The starting design was an antibody Fv directed at an IrrE N-terminal-like domain-containing protein from Bacillaceae. All structures and outcomes here were predicted by a model, and none was measured.

Target sequence: MIPDTVNVGGIDYKTQKVKDLMSDMDLYGQVTYHNNKIVIDDSMDEQRKEVVFVHELFHAILFEAGYDEHDEEMVRRVSNVLYQVLKDNEFNFNGEG

Starting design: VH: EVQLVQSGAEVKKPGESLKISCRGSGYTFAFYFIGWVRQMPGKGLEWMGIIRPAKSKTRYSPSFQGQVTISADKSINTAYLQWSSLKASDTAMYYCARGSSSGYSGGYGYEYWGQGTLVTVSS VL: DIQMTQSPSSLSASVGDRVTITCRASQSVDDYLNWYQQKPGKTPKLLIYAISMRQSGVPSRFSGSGSGTDFTLTISSLQPEDFATYYCQQAHYSPVYSFGQGTKVEIK

The two are predicted to dock like this:
């Protein structure tokens, strides 16, 4: 299940699900930085939504890290492995704020 | 510096074919969507469509679907707009444009514009 | 398609005037609303994106506001270089993009 909010570099990104994004362009997710929003095509099954969410999250990470250009193929390949890492492992980086 | 350089002005007759170009430089061409915008003489701006060069996927305005073909050759950083059979009503300035960030940034505004290609179609 | 209607289609104003241009969408465009300036014989220039975000290098006298279907571009104190045609544009992800018909701002 994808989260409603994720903090990236101190910025809270909100998740929005929409019925049909831009499937004709092979675009099932979108991140927009001016309003810190991740949009996900809701017509996919839950695991596919999670894969797409991690893809868009990686774009947000790159943007908040100061990268101006994002190679979509690199993002796709890296985020697929990142999704597997997140899915198959449990992390607990508890810290005091 | 990001630049979009378009091919030169064209004077054509009705029924002729035409392919105009838009070459991007100063950025990684394949990472950005390219839009095409028509401006008829004395008229406003009309969005024609966009292309995702990395995947050769296009979306057209309904007014232009089937009327033009948008394409790209990412190996030479160039997008194209083409007609198989020009009409006098195709007389216009044609702009290509790119958004401010990679991916689907064209939907939030076109920051970079080509200089325009004037197409004149007269019988 | 989302229809974008600008008002007025033209206006005359003097240097120093406050100018307001409105843009109405036929259905909600969320915050995917942009404003462009175009001077005669020149390429369009992005002024405002996402309703109210000023593009880099755009003077602070330009501001955008609105929500949903009703949007406004305001020039707080018109300058000689601001005489141009202004266009709103929606770029909502679910239908095709479209421009308003334009608003020509002329010297009085």
């Amino acid at each position: 299940m994808i989260p409603d909010t994720v903090n990236v570099g101190g910025i809270d990104y909100k998740t929005q699900k929409v019925k049909d994004l831009m499937s004709d362009m092979d675009l099932y997710g979108q991140v927009t930085y001016h309003n810190n929003k991740i949009v996900i095509d809701d017509s996919m099954d839950e695991q596919r939504k999670e894969v797409v969410f991690v893809h868009e999250l990686f774009h947000a990470i790159l943007f908040e890290a100061g990268y101006d250009e994002h190679d979509e193929e690199m993002v796709r390949r890296v985020s697929n492995v990142l999704y597997q890492v997140l899915k198959d492992n449990e992390f607990n980086f508890n810290g005091e704020g | 510096e990001v630049q979009l350089v378009q091919s030169g002005a064209e004077v054509k007759k009705p029924g002729e074919s035409l392919k105009i170009s838009c070459r991007g430089s100063g950025y990684t061409f394949a990472f950005y969507f390219i839009g095409w915008v028509r401006q008829m003489p004395g008229k406003g701006l009309e969005w024609m469509g966009i292309i995702r060069p990395a995947k050769s996927k296009t979306r057209y305005s309904p007014s232009f679907q089937g009327q033009v073909t948008i394409s790209a050759d990412k190996s030479i950083n160039t997008a194209y707009l083409q007609w198989s059979s020009l009409k006098a009503s195709d007389t216009a300035m044609y702009y290509c444009a790119r958004g401010s960030s990679s991916g689907y940034s064209g939907g939030y505004g076109y920051e970079y514009w080509g200089q325009g290609t004037l197409v004149t179609v007269s019988s | 398609d989302i229809q974008m209607t600008q008002s007025p289609s033209s206006l005359s104003a003097s240097v120093g005037d406050r100018v307001t241009i409105t843009c109405r969408a036929s259905q909600s465009v969320d915050d995917y609303l942009n404003w462009y300036q175009q001077k005669p014989g020149k390429t369009p220039k992005l002024l405002i994106y996402a309703i109210s975000m000023r593009q880099s290098g755009v003077p602070s006298r330009f501001s955008g506001s609105g929500s949903g279907t009703d949007f406004t571009l305001t020039i707080s104190s018109l300058q000689p270089e601001d005489f141009a045609t202004y266009y709103c544009q929606q770029a909502h992800y679910s239908p095709v993009y479209s421009f308003g018909q334009g608003t020509k701002v002329e010297i009085k």

Binder residues carry H: or L: for the heavy or light chain, target residues have no prefix, and numbering is sequential along each chain.

CDR-H1 sat on the target's largely acidic E69–D71 loop, and CDR-H2 on the M22–D26 loop. CDR-H3 reached Q30, T32 and H70, while the light chain met V18, L21 and the stretch from Q30 to K37. Each mutant was built on the best design so far, called the reference, and compared with it.

## Mutant 1: H:R52Y/H:R59Y/L:Y93W

H:R52 hydrogen-bonded to the backbone of M25 and D26. H:R59 lay against M22 and formed a salt bridge with D24, and L:Y93 bonded to Q16 beside V18 and L21. Introduced together, the replacements left predicted affinity about the same and were not kept.

H:Y52 met E72, H:Y59 covered M22 and M25, and L:W93 reached V18, L21 and V39. Added nonpolar contact may have offset the lost polar bonds.

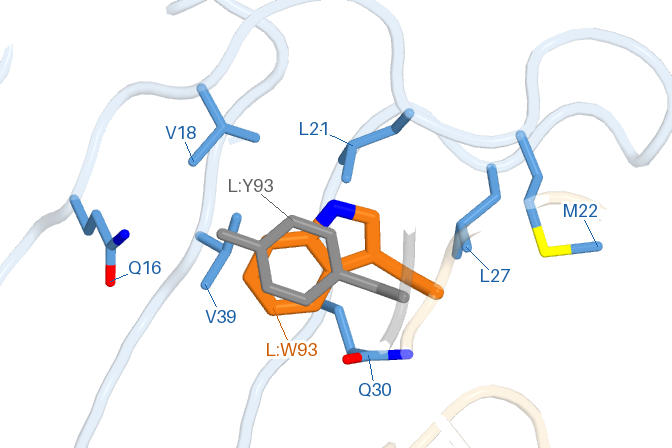
L:Y93W near Q16, V18, L21 and V39, with the old side chain gray, the new one orange and target residues blue. In every panel, a dashed line is a polar contact in that particular model; some don't hold up in repeat predictions, and the text doesn't count them.

## Mutant 2: H:T28L/L:Y93E/L:Y97F

H:T28 made backbone and side-chain hydrogen bonds to E69, L:Y93 touched Q16, V18 and L21, and L:Y97 had no consistent contact. Applied to the reference, the set strongly disfavored predicted binding.

No reliable pose emerged. Leucine lacks threonine's hydroxyl, and glutamate puts charge beside a nonpolar patch, so either could have contributed.

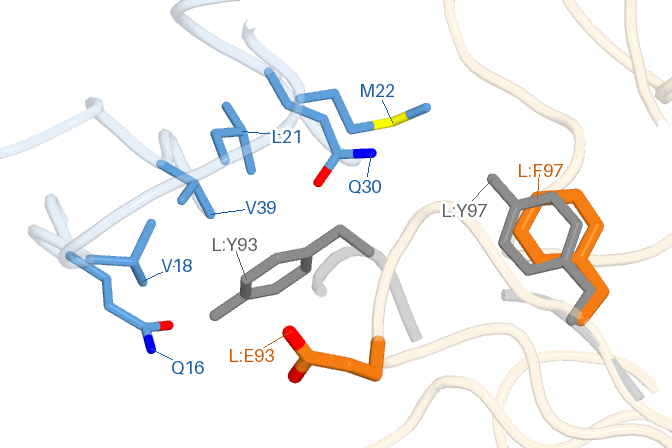
L:Y93E/L:Y97F overlaid on the reference pose, near Q16, V18 and L21.

## Mutant 3: H:I50W/H:K55H/L:Y32E

H:I50 rested on M25, H:K55 grazed D26, and L:Y32 hydrogen-bonded to Q30. In the prediction, this mutant looked like a far worse binder than the reference.

Its placement was uncertain. Tryptophan may have crowded M25, and glutamate may have been a poor substitute for the ring near Q30.

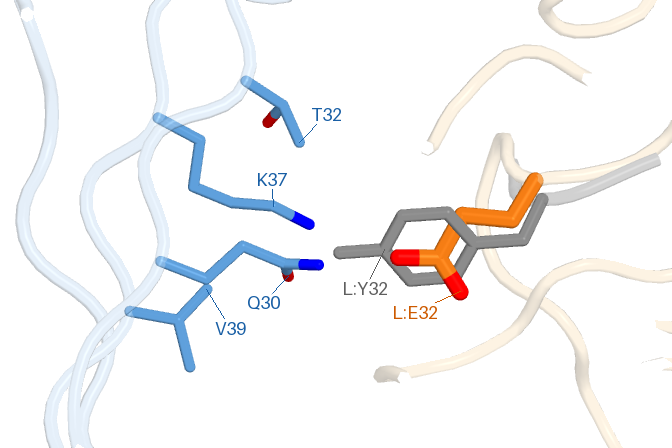
L:Y32E overlaid on the reference pose, near Q30, T32 and K37.

## Mutant 4: H:Y27L/H:F33W/L:Y49R

H:F33 lay against M25, while H:Y27 and the framework residue L:Y49 only brushed E69 and H34, respectively. With these replacements, computed affinity was severely compromised.

The model could not place the binder with confidence. A larger ring might not fit beside M25, though the other two replacements could have disturbed loop support.

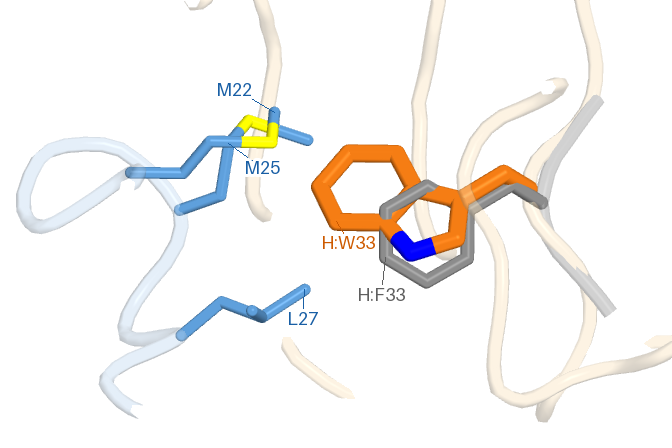
H:F33W overlaid on the reference pose, near M22, M25 and L27.

## Mutant 5: H:T28I/H:R52E/H:Y104L

H:T28 bonded to E69, H:R52 to the backbone of M25 and D26, and H:Y104 lay against M22, L27 and Q30. The combination was predicted to disfavor binding heavily.

No dependable complex was obtained. It removed hydrogen-bond donors facing two target loops and a central aromatic ring, and their separate costs could not be judged.

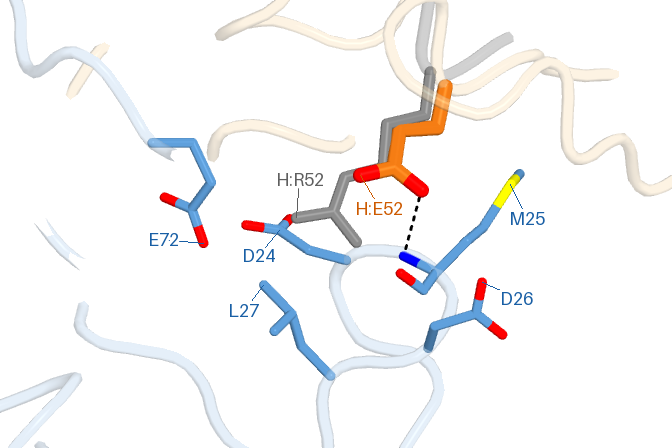
H:R52E near D24, M25, D26 and E72.

## Mutant 6: H:Y32G/H:F33E/L:S94F

H:Y32 both pressed against and hydrogen-bonded to E69, H:F33 touched M25, and L:S94 skimmed D20. The modelled mutant appeared to be a much weaker binder than the reference.

Its pose was unresolved. Losing two neighboring rings plausibly stripped CDR-H1 of packing surface, and glutamate is an unlikely partner for methionine.

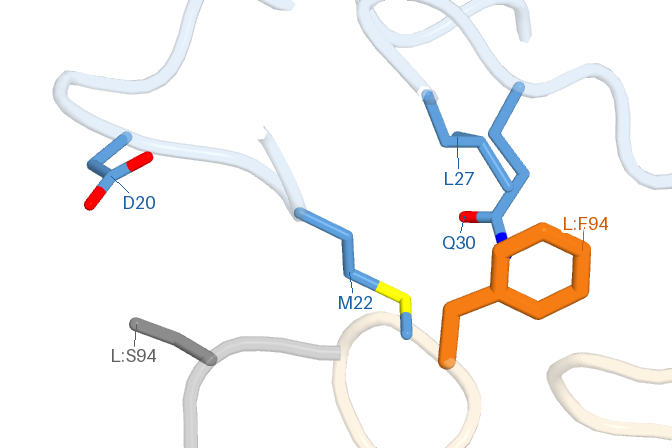
L:S94F overlaid on the reference pose, near D20 and M22.

## Mutant 7: H:Y32K/H:R59F/L:D30V

H:Y32 bonded to E69, H:R59 touched M22 and paired with D24, and L:D30 paired with K37. Introducing these replacements sharply reduced expected affinity.

There was no trustworthy pose to inspect. Neither salt bridge could survive, but mutant 1 had tolerated a ring at H:59, so the other positions may have mattered more.

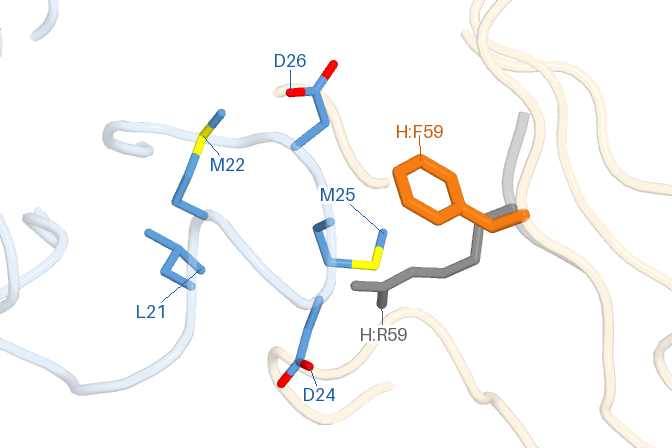
H:R59F near M22, D24 and M25.

## Mutant 8: H:F31R/H:R52Q/L:D30I

H:F31 spanned E69, H70 and D71, H:R52 held the backbone of M25 and D26, and L:D30 paired with K37. Applied to the reference, this set was highly unfavorable for predicted binding.

The binder found no convincing placement. Arginine's charge complements the acidic loop, but may not have made up for the lost ring or the missing K37 bridge.

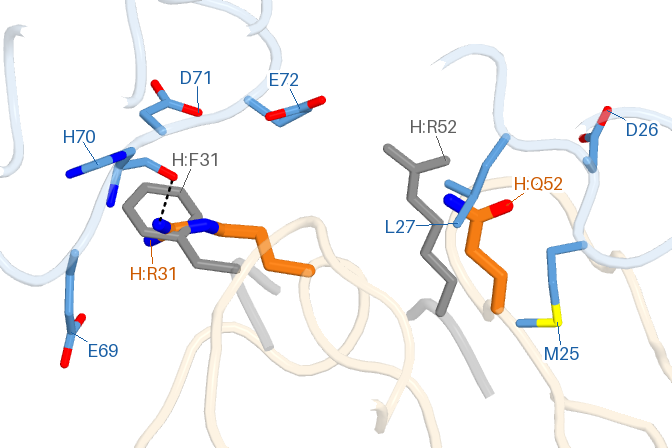
H:F31R/H:R52Q near M25, D26 and E69–E72.

## Mutant 9: H:R52Y/H:S101R/H:G107D

H:R52 bonded to the backbone of M25 and D26, whereas H:S101 and H:G107 had no lasting target contact. This mutant looked like a better binder in the prediction and became the reference.

H:R101 reached F63, H:Y52 just brushed E72, and H:D107 made no steady contact. H:Y104 gained hydrogen bonds to M25 and Q30, and H:G106 formed a backbone-to-backbone bond with V31, although H:Y108 left T32 and H34. Better seating of CDR-H3 against the Q30–T32 strand may explain the gain, but no replacement was tested alone.

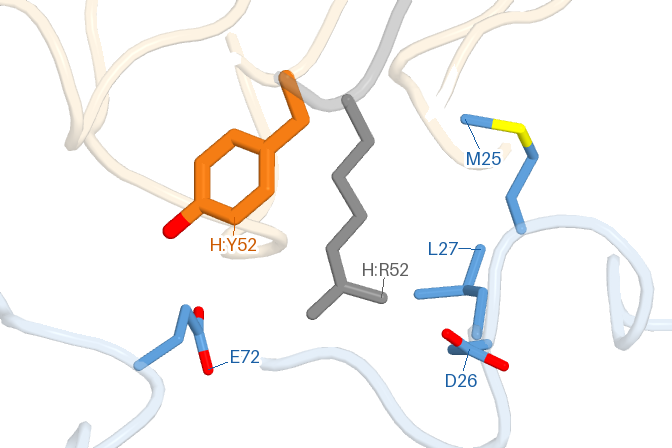
H:R52Y near M25, D26, L27 and E72.

## Mutant 10: H:F31H/H:K55S/H:R101I

H:F31 covered E69–D71, H:K55 grazed D26, and H:R101 lay on F63. With the replacements introduced, predicted affinity fell steeply.

H:H31 bonded to E69 and touched D71 but not H70. H:S55 had no stable contact, and H:I101 met Y33. H:T28 lost its backbone bond to E69, and H:Y32 lost its bond too, suggesting that the new histidine bond came at the expense of the existing CDR-H1 network.

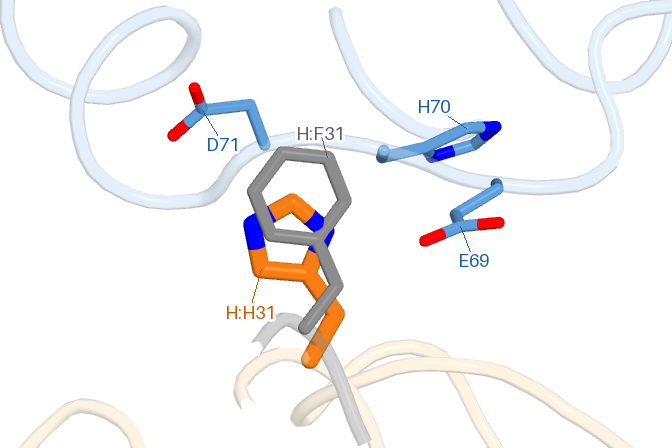
H:F31H near E69, H70 and D71.

## Mutant 11: H:G103S/L:Y32I/L:A50L

H:G103 lightly touched E72. L:Y32 now bonded to T32 and lay against T32 and H34, and L:A50 also touched H34. Applied to the reference, the set disfavored predicted binding.

H:S103 and L:I32 made no steady contact, while L:L50 stayed on H34. H:Y104 lost its backbone bond to Q30. A new salt bridge from L:D31 to K37 apparently did not compensate for the looser hold on that strand.

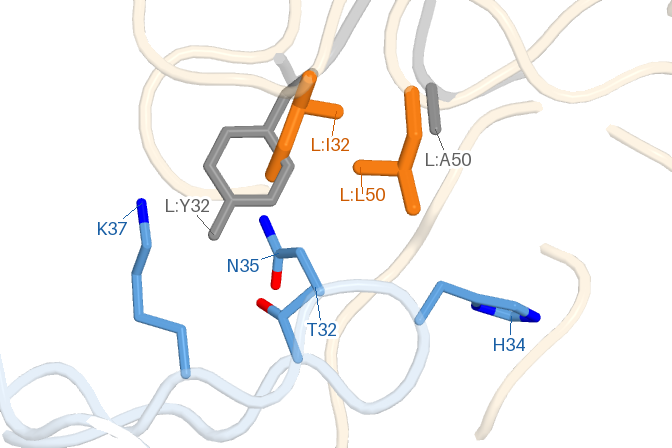
L:Y32I/L:A50L near T32, H34, N35 and K37.

## Mutant 12: H:T28A/H:Y52T/H:S105V

H:T28 bonded to E69, H:Y52 skimmed E72, and H:S105 had only marginal contact with Q30, V31 and Y33. As modelled, the mutant looked like a far poorer binder than the reference.

The pose shifted, with H:T52 against M25 and H:V105 against Y33. H:A28 lost E69, H:F31 left H70 and D71, and H:Y32 no longer lay against E69. The weakened CDR-H1 attachment probably outweighed the new nonpolar contacts.

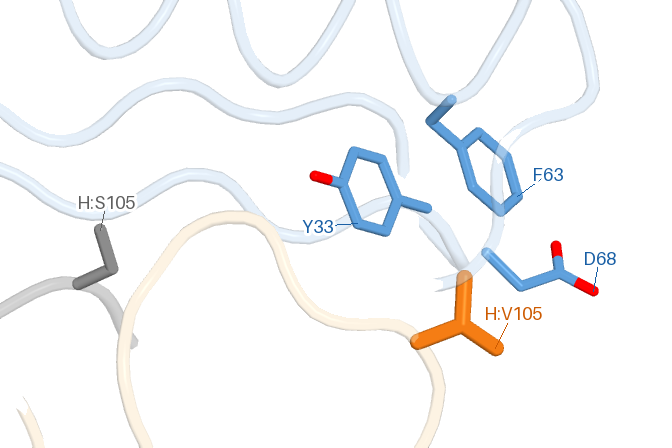
H:S105V near Y33, F63 and D68, with the old binder overlaid on the new pose.

## Mutant 13: H:Y52D/H:G99L/H:S105D

H:Y52 grazed E72, H:G99 had no consistent contact, and H:S105 brushed Q30, V31 and Y33. Introduced into the binder, these replacements improved predicted affinity, and the mutant became the reference.

H:D105 hydrogen-bonded to Y33 and H70 and nestled among them and H59. H:D52 only skimmed M25, and H:L99 made no steady contact. H:R101 gained a bond to the D68 backbone and H:G103 one to Q30, while H:S102 and H:Y104 lost their bonds. A carboxylate suits tyrosine and histidine donors, making H:D105 the likeliest contributor, although it was not isolated.

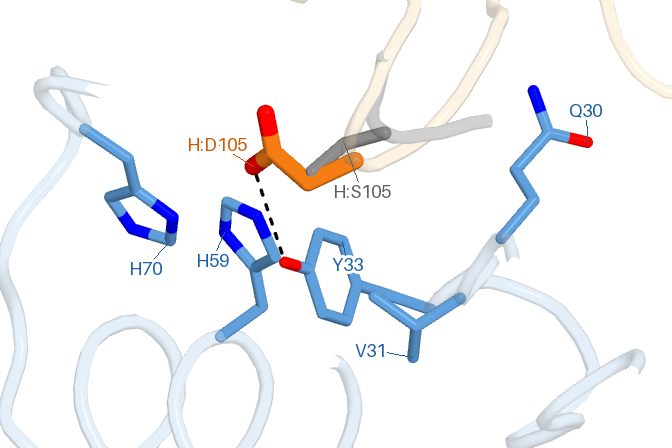
H:S105D near Q30, V31, Y33, H59 and H70.

## Mutant 14: H:G103Q/H:Y104S/H:G106Y

H:G103 and H:G106 used their backbones to bond to Q30 and V31, respectively, and H:Y104 lay against E72. Applied to the reference, the set was predicted to disfavor binding.

H:Q103 merely brushed L27 and E72, and H:Y106 leaned on Q30. H:S104 bonded to H59, E72 and the V31 backbone, but both glycine bonds were gone. Glycine's small size and flexibility may have let the loop approach the strand closely.

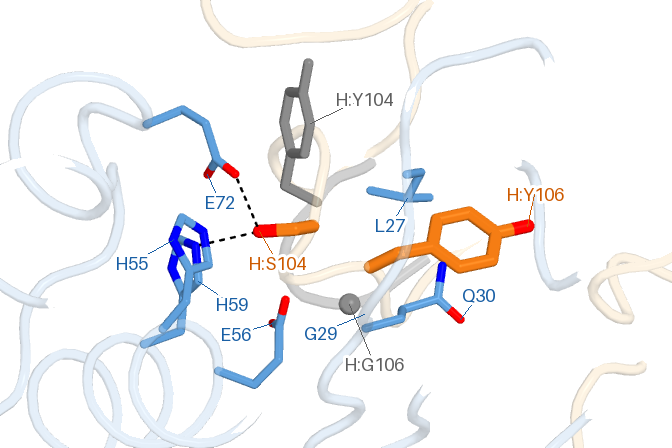
H:Y104S/H:G106Y near Q30, H59 and E72.

## Mutant 15: H:F31K/H:D52G/H:G103L

H:F31 covered E69–D71, H:D52 grazed M25, and H:G103 bonded to Q30 through its backbone. The mutant looked like a much worse binder than the reference in the prediction.

H:K31 formed a salt bridge with D71 and touched E72, H:G52 still grazed M25, and H:L103 kept the Q30 bond. However, H:T28 lost its bonds to E69, and H:Y32 its packing there. As in mutant 10, replacing the phenylalanine seemed to unsettle its neighbors.

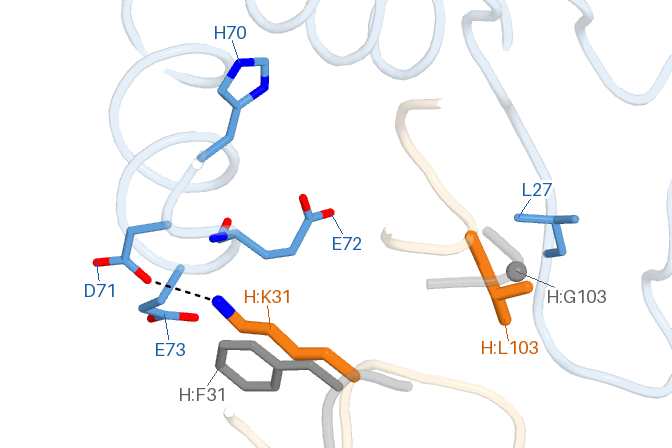
H:F31K/H:G103L near L27, H70, D71 and E72, with the old binder overlaid on the new pose.

## The best design

Mutant 13 was the best overall, carrying H:R52D/H:G99L/H:S101R/H:S105D/H:G107D relative to the start. Its predicted binding was far better than the starting design's, with moderate confidence in the interface.

Final design: VH: EVQLVQSGAEVKKPGESLKISCRGSGYTFAFYFIGWVRQMPGKGLEWMGIIDPAKSKTRYSPSFQGQVTISADKSINTAYLQWSSLKASDTAMYYCARLSRSGYDGDYGYEYWGQGTLVTVSS VL: DIQMTQSPSSLSASVGDRVTITCRASQSVDDYLNWYQQKPGKTPKLLIYAISMRQSGVPSRFSGSGSGTDFTLTISSLQPEDFATYYCQQAHYSPVYSFGQGTKVEIK

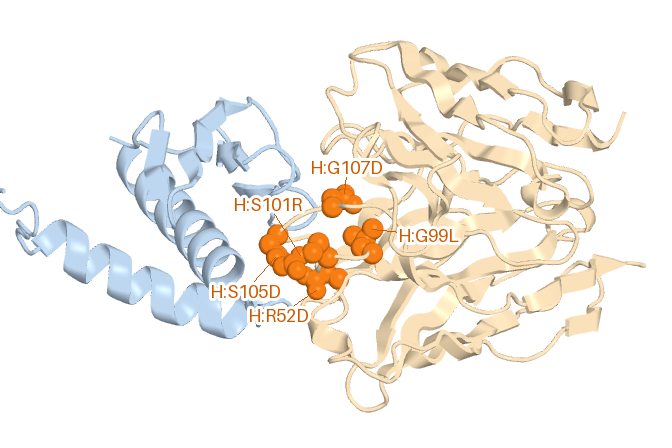
The final complex, with the target pale blue, the binder pale orange and side chains that differ from the start as orange spheres.

## What the target wants

The predictions favored a CDR-H1 that held the E69–D71 loop with a hydroxyl at H:28, phenylalanine at H:31 and tyrosine at H:32. In CDR-H3 they favored aspartate at H:105 among Y33, H59 and H70, arginine at H:101 reaching the D68 backbone, and glycines at H:103 and H:106 along Q30 and V31. Rings at H:104 and H:108 covered E72 and Y33/H34, respectively.

Around M25, the favored design paired H:F33 with long basic side chains at H:57 and H:59, which combined methionine packing with salt bridges to D26 and D24. On the light chain, L:D31 bonded to H34 and N35, and an aromatic L:93 covered V18, L21 and V39. H:52 did not need its arginine.

The predictions argued against nonpolar residues at H:28 or L:30, trading the H:31 ring for positive charge, altering H:F33 or L:Y32, and adding side chains at H:103 or H:106. Every mutant combined several replacements, so these preferences for individual positions remain inferences.